# Nanobody variants against a Peptidase M15C domain-containing protein

Target, a Peptidase M15C domain-containing protein: MASLSDTQFDFLQDVYMLLACIMSQGWKVTFGEVARPIEMQEIYVRTGRSKTMNSQHIPRLAIDLNFFKPTPGGGTEYVCTKEAIQGFGDYWEGLNPKNSWGGNWNSFKDTPHFQRRR

Starting nanobody, numbered sequentially along the chain: EVQLVESGGGLVQPGGSLRLSCAASGFLFFVYAMSWVRQAPGKGLEWIGRIGPIDNTDYNPSLESLVTISRDNSKNTLYLQMNSLRAEDTATYYCARNDIFDFLGRDRWNLDVWGQGTTVTVSS

The two are predicted to dock like this:
Amino acid sequence: MASLSDTQFDFLQDVYMLLACIMSQGWKVTFGEVARPIEMQEIYVRTGRSKTMNSQHIPRLAIDLNFFKPTPGGGTEYVCTKEAIQGFGDYWEGLNPKNSWGGNWNSFKDTPHFQRRR
Amino acid sequence: EVQLVESGGGLVQPGGSLRLSCAASGFLFFVYAMSWVRQAPGKGLEWIGRIGPIDNTDYNPSLESLVTISRDNSKNTLYLQMNSLRAEDTATYYCARNDIFDFLGRDRWNLDVWGQGTTVTVSS
């Protein structure tokens, strides 16, 4: 069984691959949430924003990304739809069978969210 | 400019071995899956295999025991090792870049950049 730090390193390597893929296609991307302290997860559960203390942001096996699609005028446009991000979500899931993109989730879609299960 | 340049072809005796190289430039090599394809004289294209950005390989089952695909991302170079060569392996060998959004291999022929090829002749 791989250690947590080995899993975190593998996740980081896949994040590097994902970011390189996004930027190679001319997109702007910024980080949303990366690490979530356990105290913040407690707040999310207490306020109803999350139903569980189990988030891959806590062990640092998840990141959120904000996507900005290039436009014909030379700028970029924020996008958050499944359809706009699907190619990058599929790339992420193709890097490892434990990788999951929130845009493919059935009951609660979370298109900024990229994670690795333990 | 996106370019792929194959090298290492030439004359080899039956039973011999040969390693082909493909130098890539003008794009971020390490994020792409890459493929090898060959064409024997007077024949159609035959897909040999591919290697993904994480060194995951997928081969034509009829060639799997004869070939090994590898890559060196630090040198932007793709390799094809061929062993136990036979006369029927005489062909022009091409490297090609897979479409970035089809690197999962759903269409082994979704290849958006091709090299010029290098010729391998297996003869006594």

Every structure described here, and every gain, loss or lack of change in binding, was computed rather than measured.

## The CDR loops on the target's helices

The first variant changed the binder's proline 53 to isoleucine, in CDR2, where the proline had rested against target Met17. Modelling suggested much poorer binding. No reliable pose emerged, but a branched residue may have been a poor substitute for the compact ring that constrained this loop.

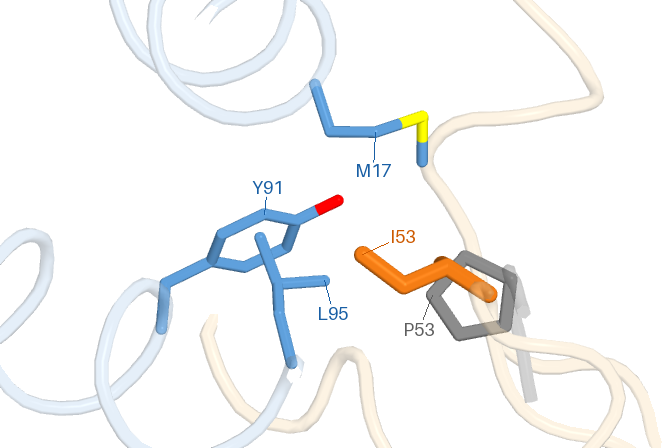
Proline 53 (gray) to isoleucine (orange), overlaid on the parent pose, with target Met17, Tyr91 and Leu95 in blue. The close-ups each come from a single predicted structure, whose polar contacts are dashed; the text counts only contacts that most of the models share.

In CDR3, isoleucine 100 to serine was paired with leucine 104 to phenylalanine. Ile100 had touched target Cys21, Gln25 and Tyr91, and Leu104 target Gly94. The predicted effect was to weaken binding greatly. The binder could not be placed with confidence; lost hydrophobic surface at 100 or added bulk at 104 could have been responsible.

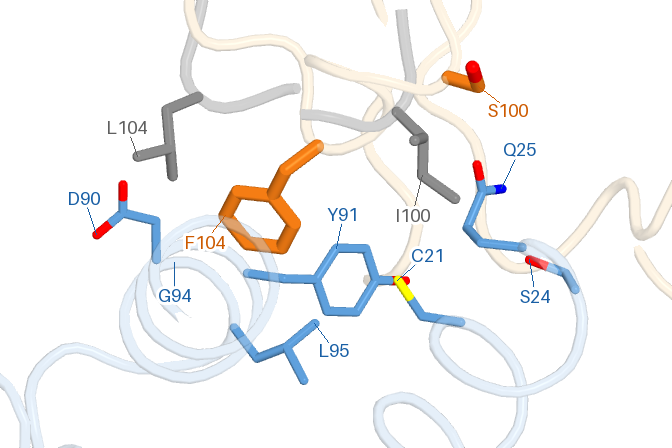
Isoleucine 100 to serine and leucine 104 to phenylalanine, overlaid on the parent pose near target Cys21, Gln25, Tyr91 and Gly94.

Next came valine 31 to tyrosine, in CDR1, with leucine 104 to serine. Val31 had contacted target Ala20 and made a backbone hydrogen bond to target Tyr91, while Leu104 had covered target Gly94. The expectation was far weaker binding, and the pose was uncertain. Tyrosine may have crowded the helix, or serine may have left the glycine uncovered.

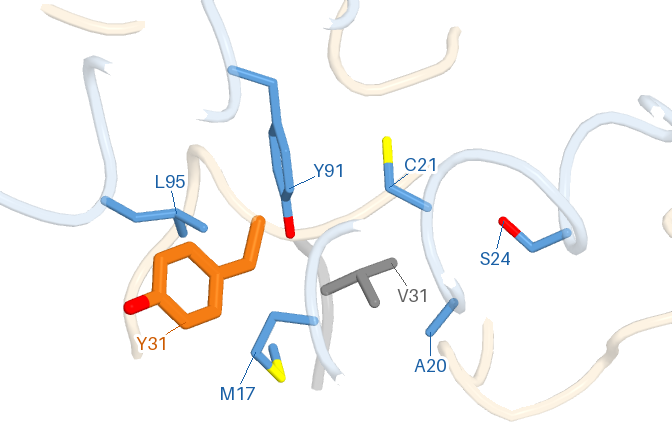
Valine 31 to tyrosine, with target Ala20, Cys21 and Tyr91.

Tyrosine 32 to phenylalanine, in CDR1, accompanied phenylalanine 101 to methionine, in CDR3. Tyr32 had only grazed target Gln25, whereas Phe101 had lain against target Gly87 and Phe88. The computed verdict was an impaired binder. There was no dependable pose to inspect, though a flexible methionine might cover that patch less well than a flat ring.

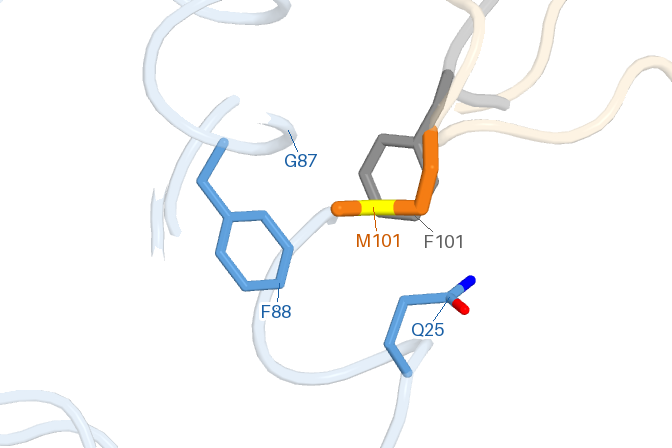
Phenylalanine 101 to methionine, with target Gln25, Gly87 and Phe88.

Proline 53 to methionine and phenylalanine 101 to threonine altered the binder residues facing target Met17 and the target's Gly87–Phe88 patch, respectively. With both introduced, predicted affinity fell sharply. No convincing complex formed in the model. Both positions had lost a ring, but their effects could not be separated.

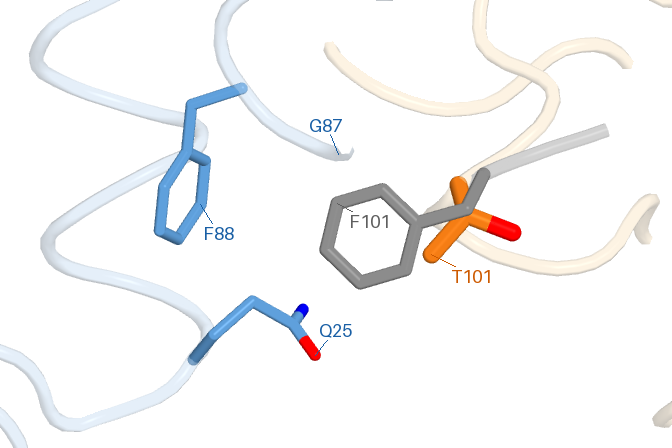
Phenylalanine 101 to threonine, overlaid on the parent pose beside target Gly87 and Phe88.

Isoleucine 100 to proline was then combined with leucine 104 to phenylalanine, again replacing the side chains against target Cys21, Gln25, Tyr91 and Gly94. Predicted binding moved downward, leaving the starting nanobody as the parent sequence. The pose was unresolved. The loss was smaller than with Ser100 and the same Phe104, perhaps because proline retained some nonpolar surface.

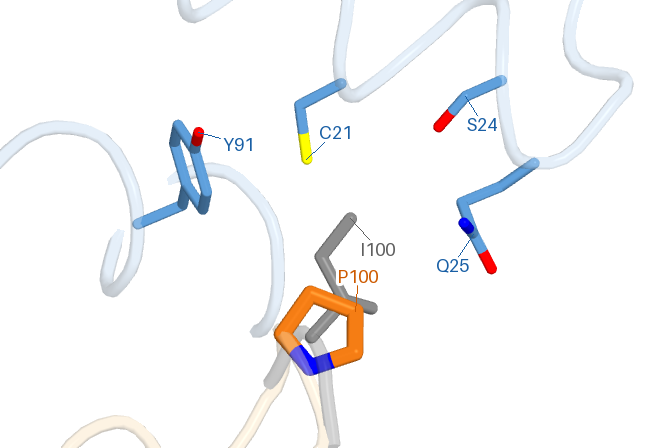
Isoleucine 100 to proline, overlaid on the parent pose beside target Cys21, Gln25 and Tyr91.

## CDR3 and CDR2 around target Leu95

Phenylalanine 103 to leucine was tried alone, at a CDR3 position touching target Tyr91 and Gly94. Modelling suggested better binding, and this variant became the parent sequence. Leu103 kept both contacts and added target Leu95, from which binder Ile54 eased away. The branched aliphatic side chain probably fitted this stretch of helix better than a rigid ring.

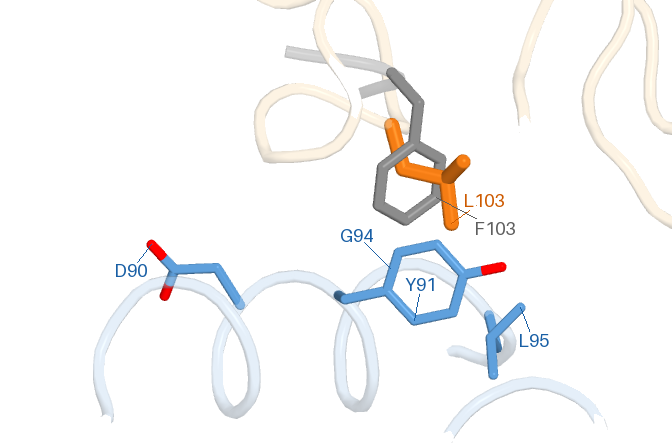
Phenylalanine 103 to leucine, with target Tyr91, Gly94 and Leu95.

Isoleucine 54 to arginine, in CDR2, came with phenylalanine 101 to tyrosine. Ile54 now only brushed target Leu95, and Phe101 lay on target Gly87 and Phe88. The pair was predicted to strengthen binding, and both mutations were carried forward.

Arg54 formed salt bridges with target Asp10 and Asp14 and leaned on Met17, although it also approached the target's positively charged Arg116. Tyr101 preserved the old ring's contacts. The salt bridges offered a plausible explanation, but neither mutation was tested alone.

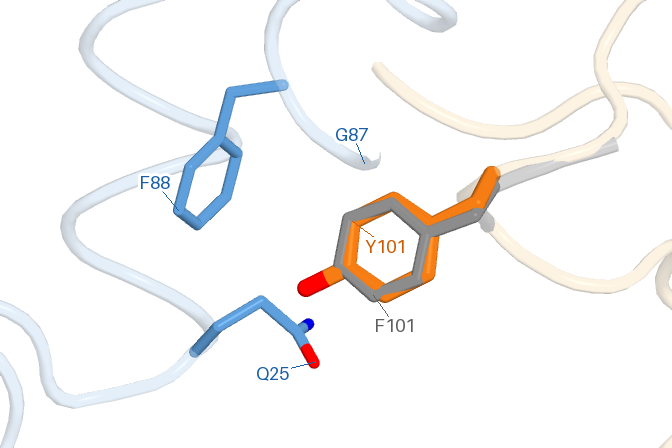
Phenylalanine 101 to tyrosine, with target Gln25, Gly87 and Phe88.

## Along the target from Asp10 to Gln25

The next variant changed valine 31 to glutamine and arginine 54 to lysine. Val31 had sat against target Ala20, and Arg54 against target Asp10, Asp14 and Met17. Binding was expected to weaken, so the parent sequence stayed.

Gln31 kept valine's contacts and added hydrogen bonds to the target's Ser24 and Ala20 backbone. Lys54 paired with target Asp14, lost Asp10 and Met17, and touched target Leu95, hydrogen bonding to its backbone. The new bonds may not have repaid the lost salt bridge or the cost of stripping water from glutamine.

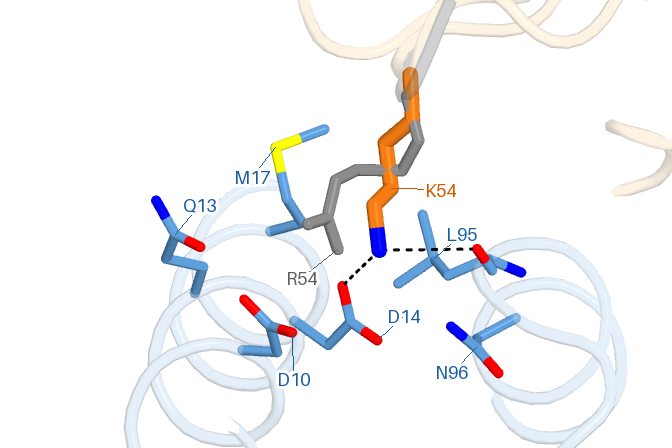
Arginine 54 to lysine, with target Asp10, Asp14, Met17 and Leu95.

Isoleucine 100 to leucine moved the branch point of the side chain facing target Cys21, Gln25 and Tyr91. The computed verdict was a roughly equivalent binder, and the mutation was not kept. Leu100 reached the same residues, suggesting that this site accepted either hydrophobic shape.

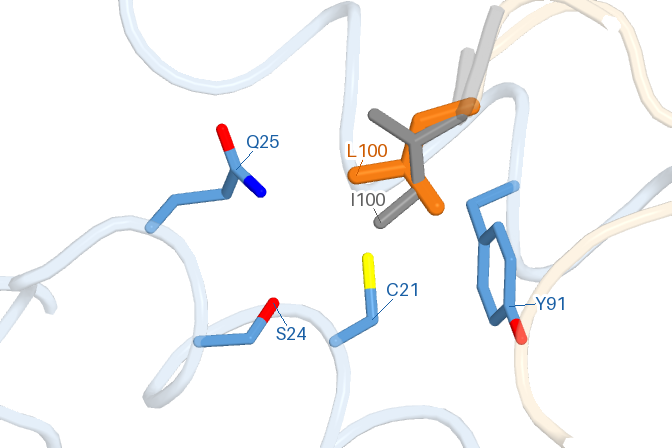
Isoleucine 100 to leucine, with target Cys21, Gln25 and Tyr91.

Valine 31 to isoleucine was paired with arginine 54 to lysine, revisiting the binder residues against target Ala20 and against target Asp10, Asp14 and Met17. With these introduced, predicted affinity rose, and the variant became the parent sequence.

Ile31 retained valine's contacts and extended to target Cys21. Lys54 held both aspartates and Met17 and added target Leu95, still near target Arg116. Binder Ile100 lost its contact with target Gln25. Since the Gln31 variant also carried Lys54, the comparison favored isoleucine over glutamine, probably for its nonpolar fit. Lysine's own contribution remained unknown.

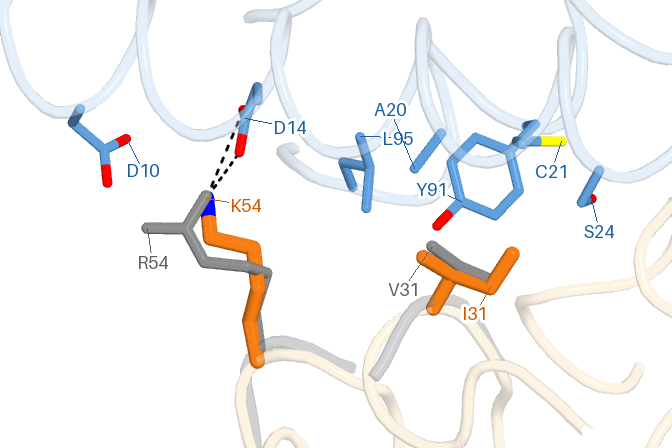
Arginine 54 to lysine and valine 31 to isoleucine, with target Asp10, Asp14, Ala20 and Cys21.

## Along the target from Gly87 to Leu95

In CDR3, tyrosine 101 to tryptophan came with arginine 106 to serine. Tyr101 had covered target Gly87 and Phe88, while Arg106 had no consistent partner. Predicted binding showed little movement either way, and neither mutation was retained.

Trp101 kept the patch and added target Gln25, and Ser106 made no lasting contact. Elsewhere, binder Phe30 gained target Met17 while binder Lys54 lost target Leu95. The patch seemed to have room for a larger ring.

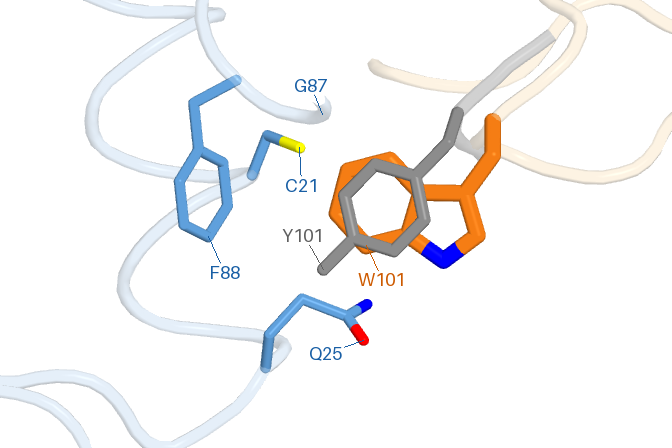
Tyrosine 101 to tryptophan, with target Gln25, Gly87 and Phe88.

Leucine 103 to tyrosine replaced the side chain spanning target Tyr91, Gly94 and Leu95. The calculation suggested poorer binding. Tyr103 touched only Gly94, and binder Lys54 also lost its hold on Leu95. As with phenylalanine, an aromatic ring apparently settled here less well than leucine.

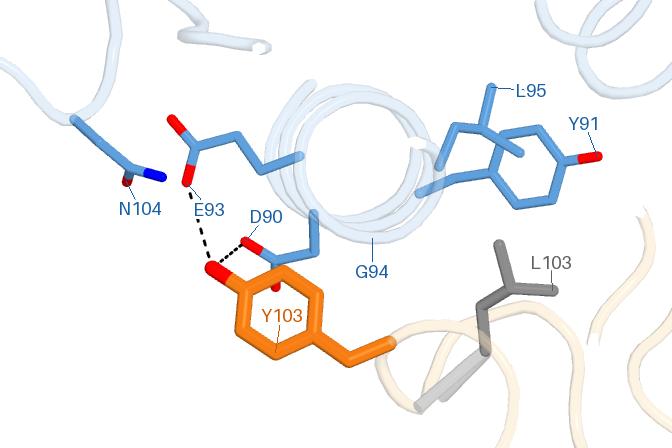
Leucine 103 to tyrosine, with target Tyr91, Gly94 and Leu95.

Isoleucine 31 to tryptophan was then tried together with leucine 103 to tyrosine. Ile31 had nestled against target Ala20 and Cys21, and Leu103 against target Tyr91, Gly94 and Leu95. The modelled effect was to weaken binding severely, with no trustworthy pose. The loss exceeded that from Tyr103 alone, so tryptophan probably added a penalty, perhaps by being too bulky.

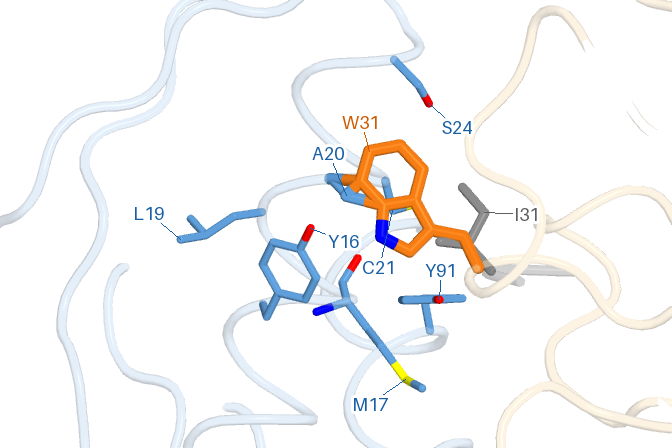
Isoleucine 31 to tryptophan, with target Met17, Ala20, Cys21 and Tyr91.

Leucine 103 to phenylalanine and leucine 104 to phenylalanine changed neighbors that had shared target Gly94, with Leu103 also reaching target Tyr91 and Leu95. The expectation was much weaker binding, and the parent sequence stood. Phe103 kept only Tyr91, while Phe104 stayed on Gly94. This agreed with the earlier preference for leucine at 103, though the share due to Phe104 was unclear.

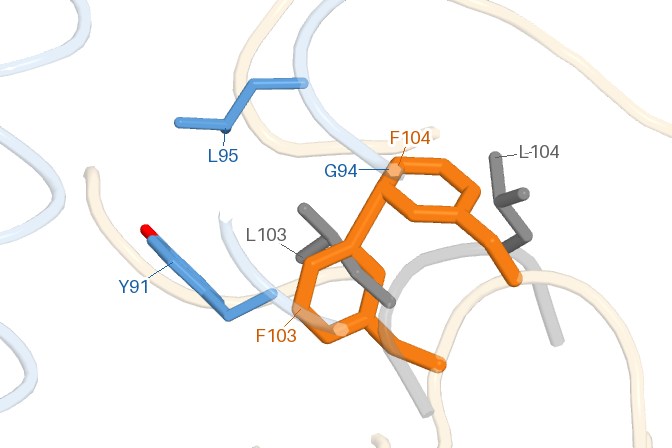
Leucines 103 and 104 to phenylalanine, with target Tyr91, Gly94 and Leu95.

## The whole interface

The best design combined valine 31 to isoleucine, isoleucine 54 to lysine, phenylalanine 101 to tyrosine and phenylalanine 103 to leucine. It was predicted to bind far better than the start, with a confidently modelled interface.

Its sequence: EVQLVESGGGLVQPGGSLRLSCAASGFLFFIYAMSWVRQAPGKGLEWIGRIGPKDNTDYNPSLESLVTISRDNSKNTLYLQMNSLRAEDTATYYCARNDIYDLLGRDRWNLDVWGQGTTVTVSS

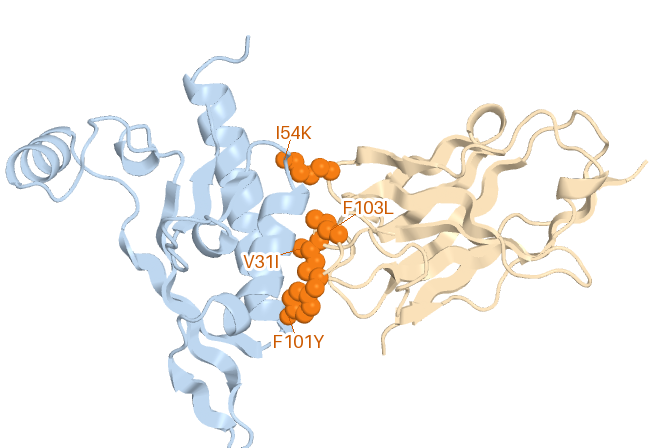
The final complex, with the target pale blue, the binder pale orange and side chains that differ from the start as orange spheres.

The predictions favored a mostly hydrophobic binder surface against the target's helices, together with a positive charge. In CDR1, they preferred isoleucine at 31, against target Ala20 and Cys21 with a backbone hydrogen bond to Tyr91, while the unvaried Phe30 covered target Tyr16. In CDR2, the better designs kept Pro53 on target Met17 and offered lysine or arginine at 54 to target Asp10 and Asp14.

In CDR3, they favored isoleucine or leucine at 100 against target Cys21 and Tyr91, an aromatic ring at 101 over target Gly87 and Phe88, and leucines at 103 and 104 around target Gly94.

The clearest things to avoid were phenylalanine or tyrosine at 103 and glutamine or a large aromatic at 31, along with replacing Pro53. Serine or proline at 100, a nonaromatic residue at 101 and replacements of Leu104 also accompanied poorer predicted binding, although only in variants with paired mutations.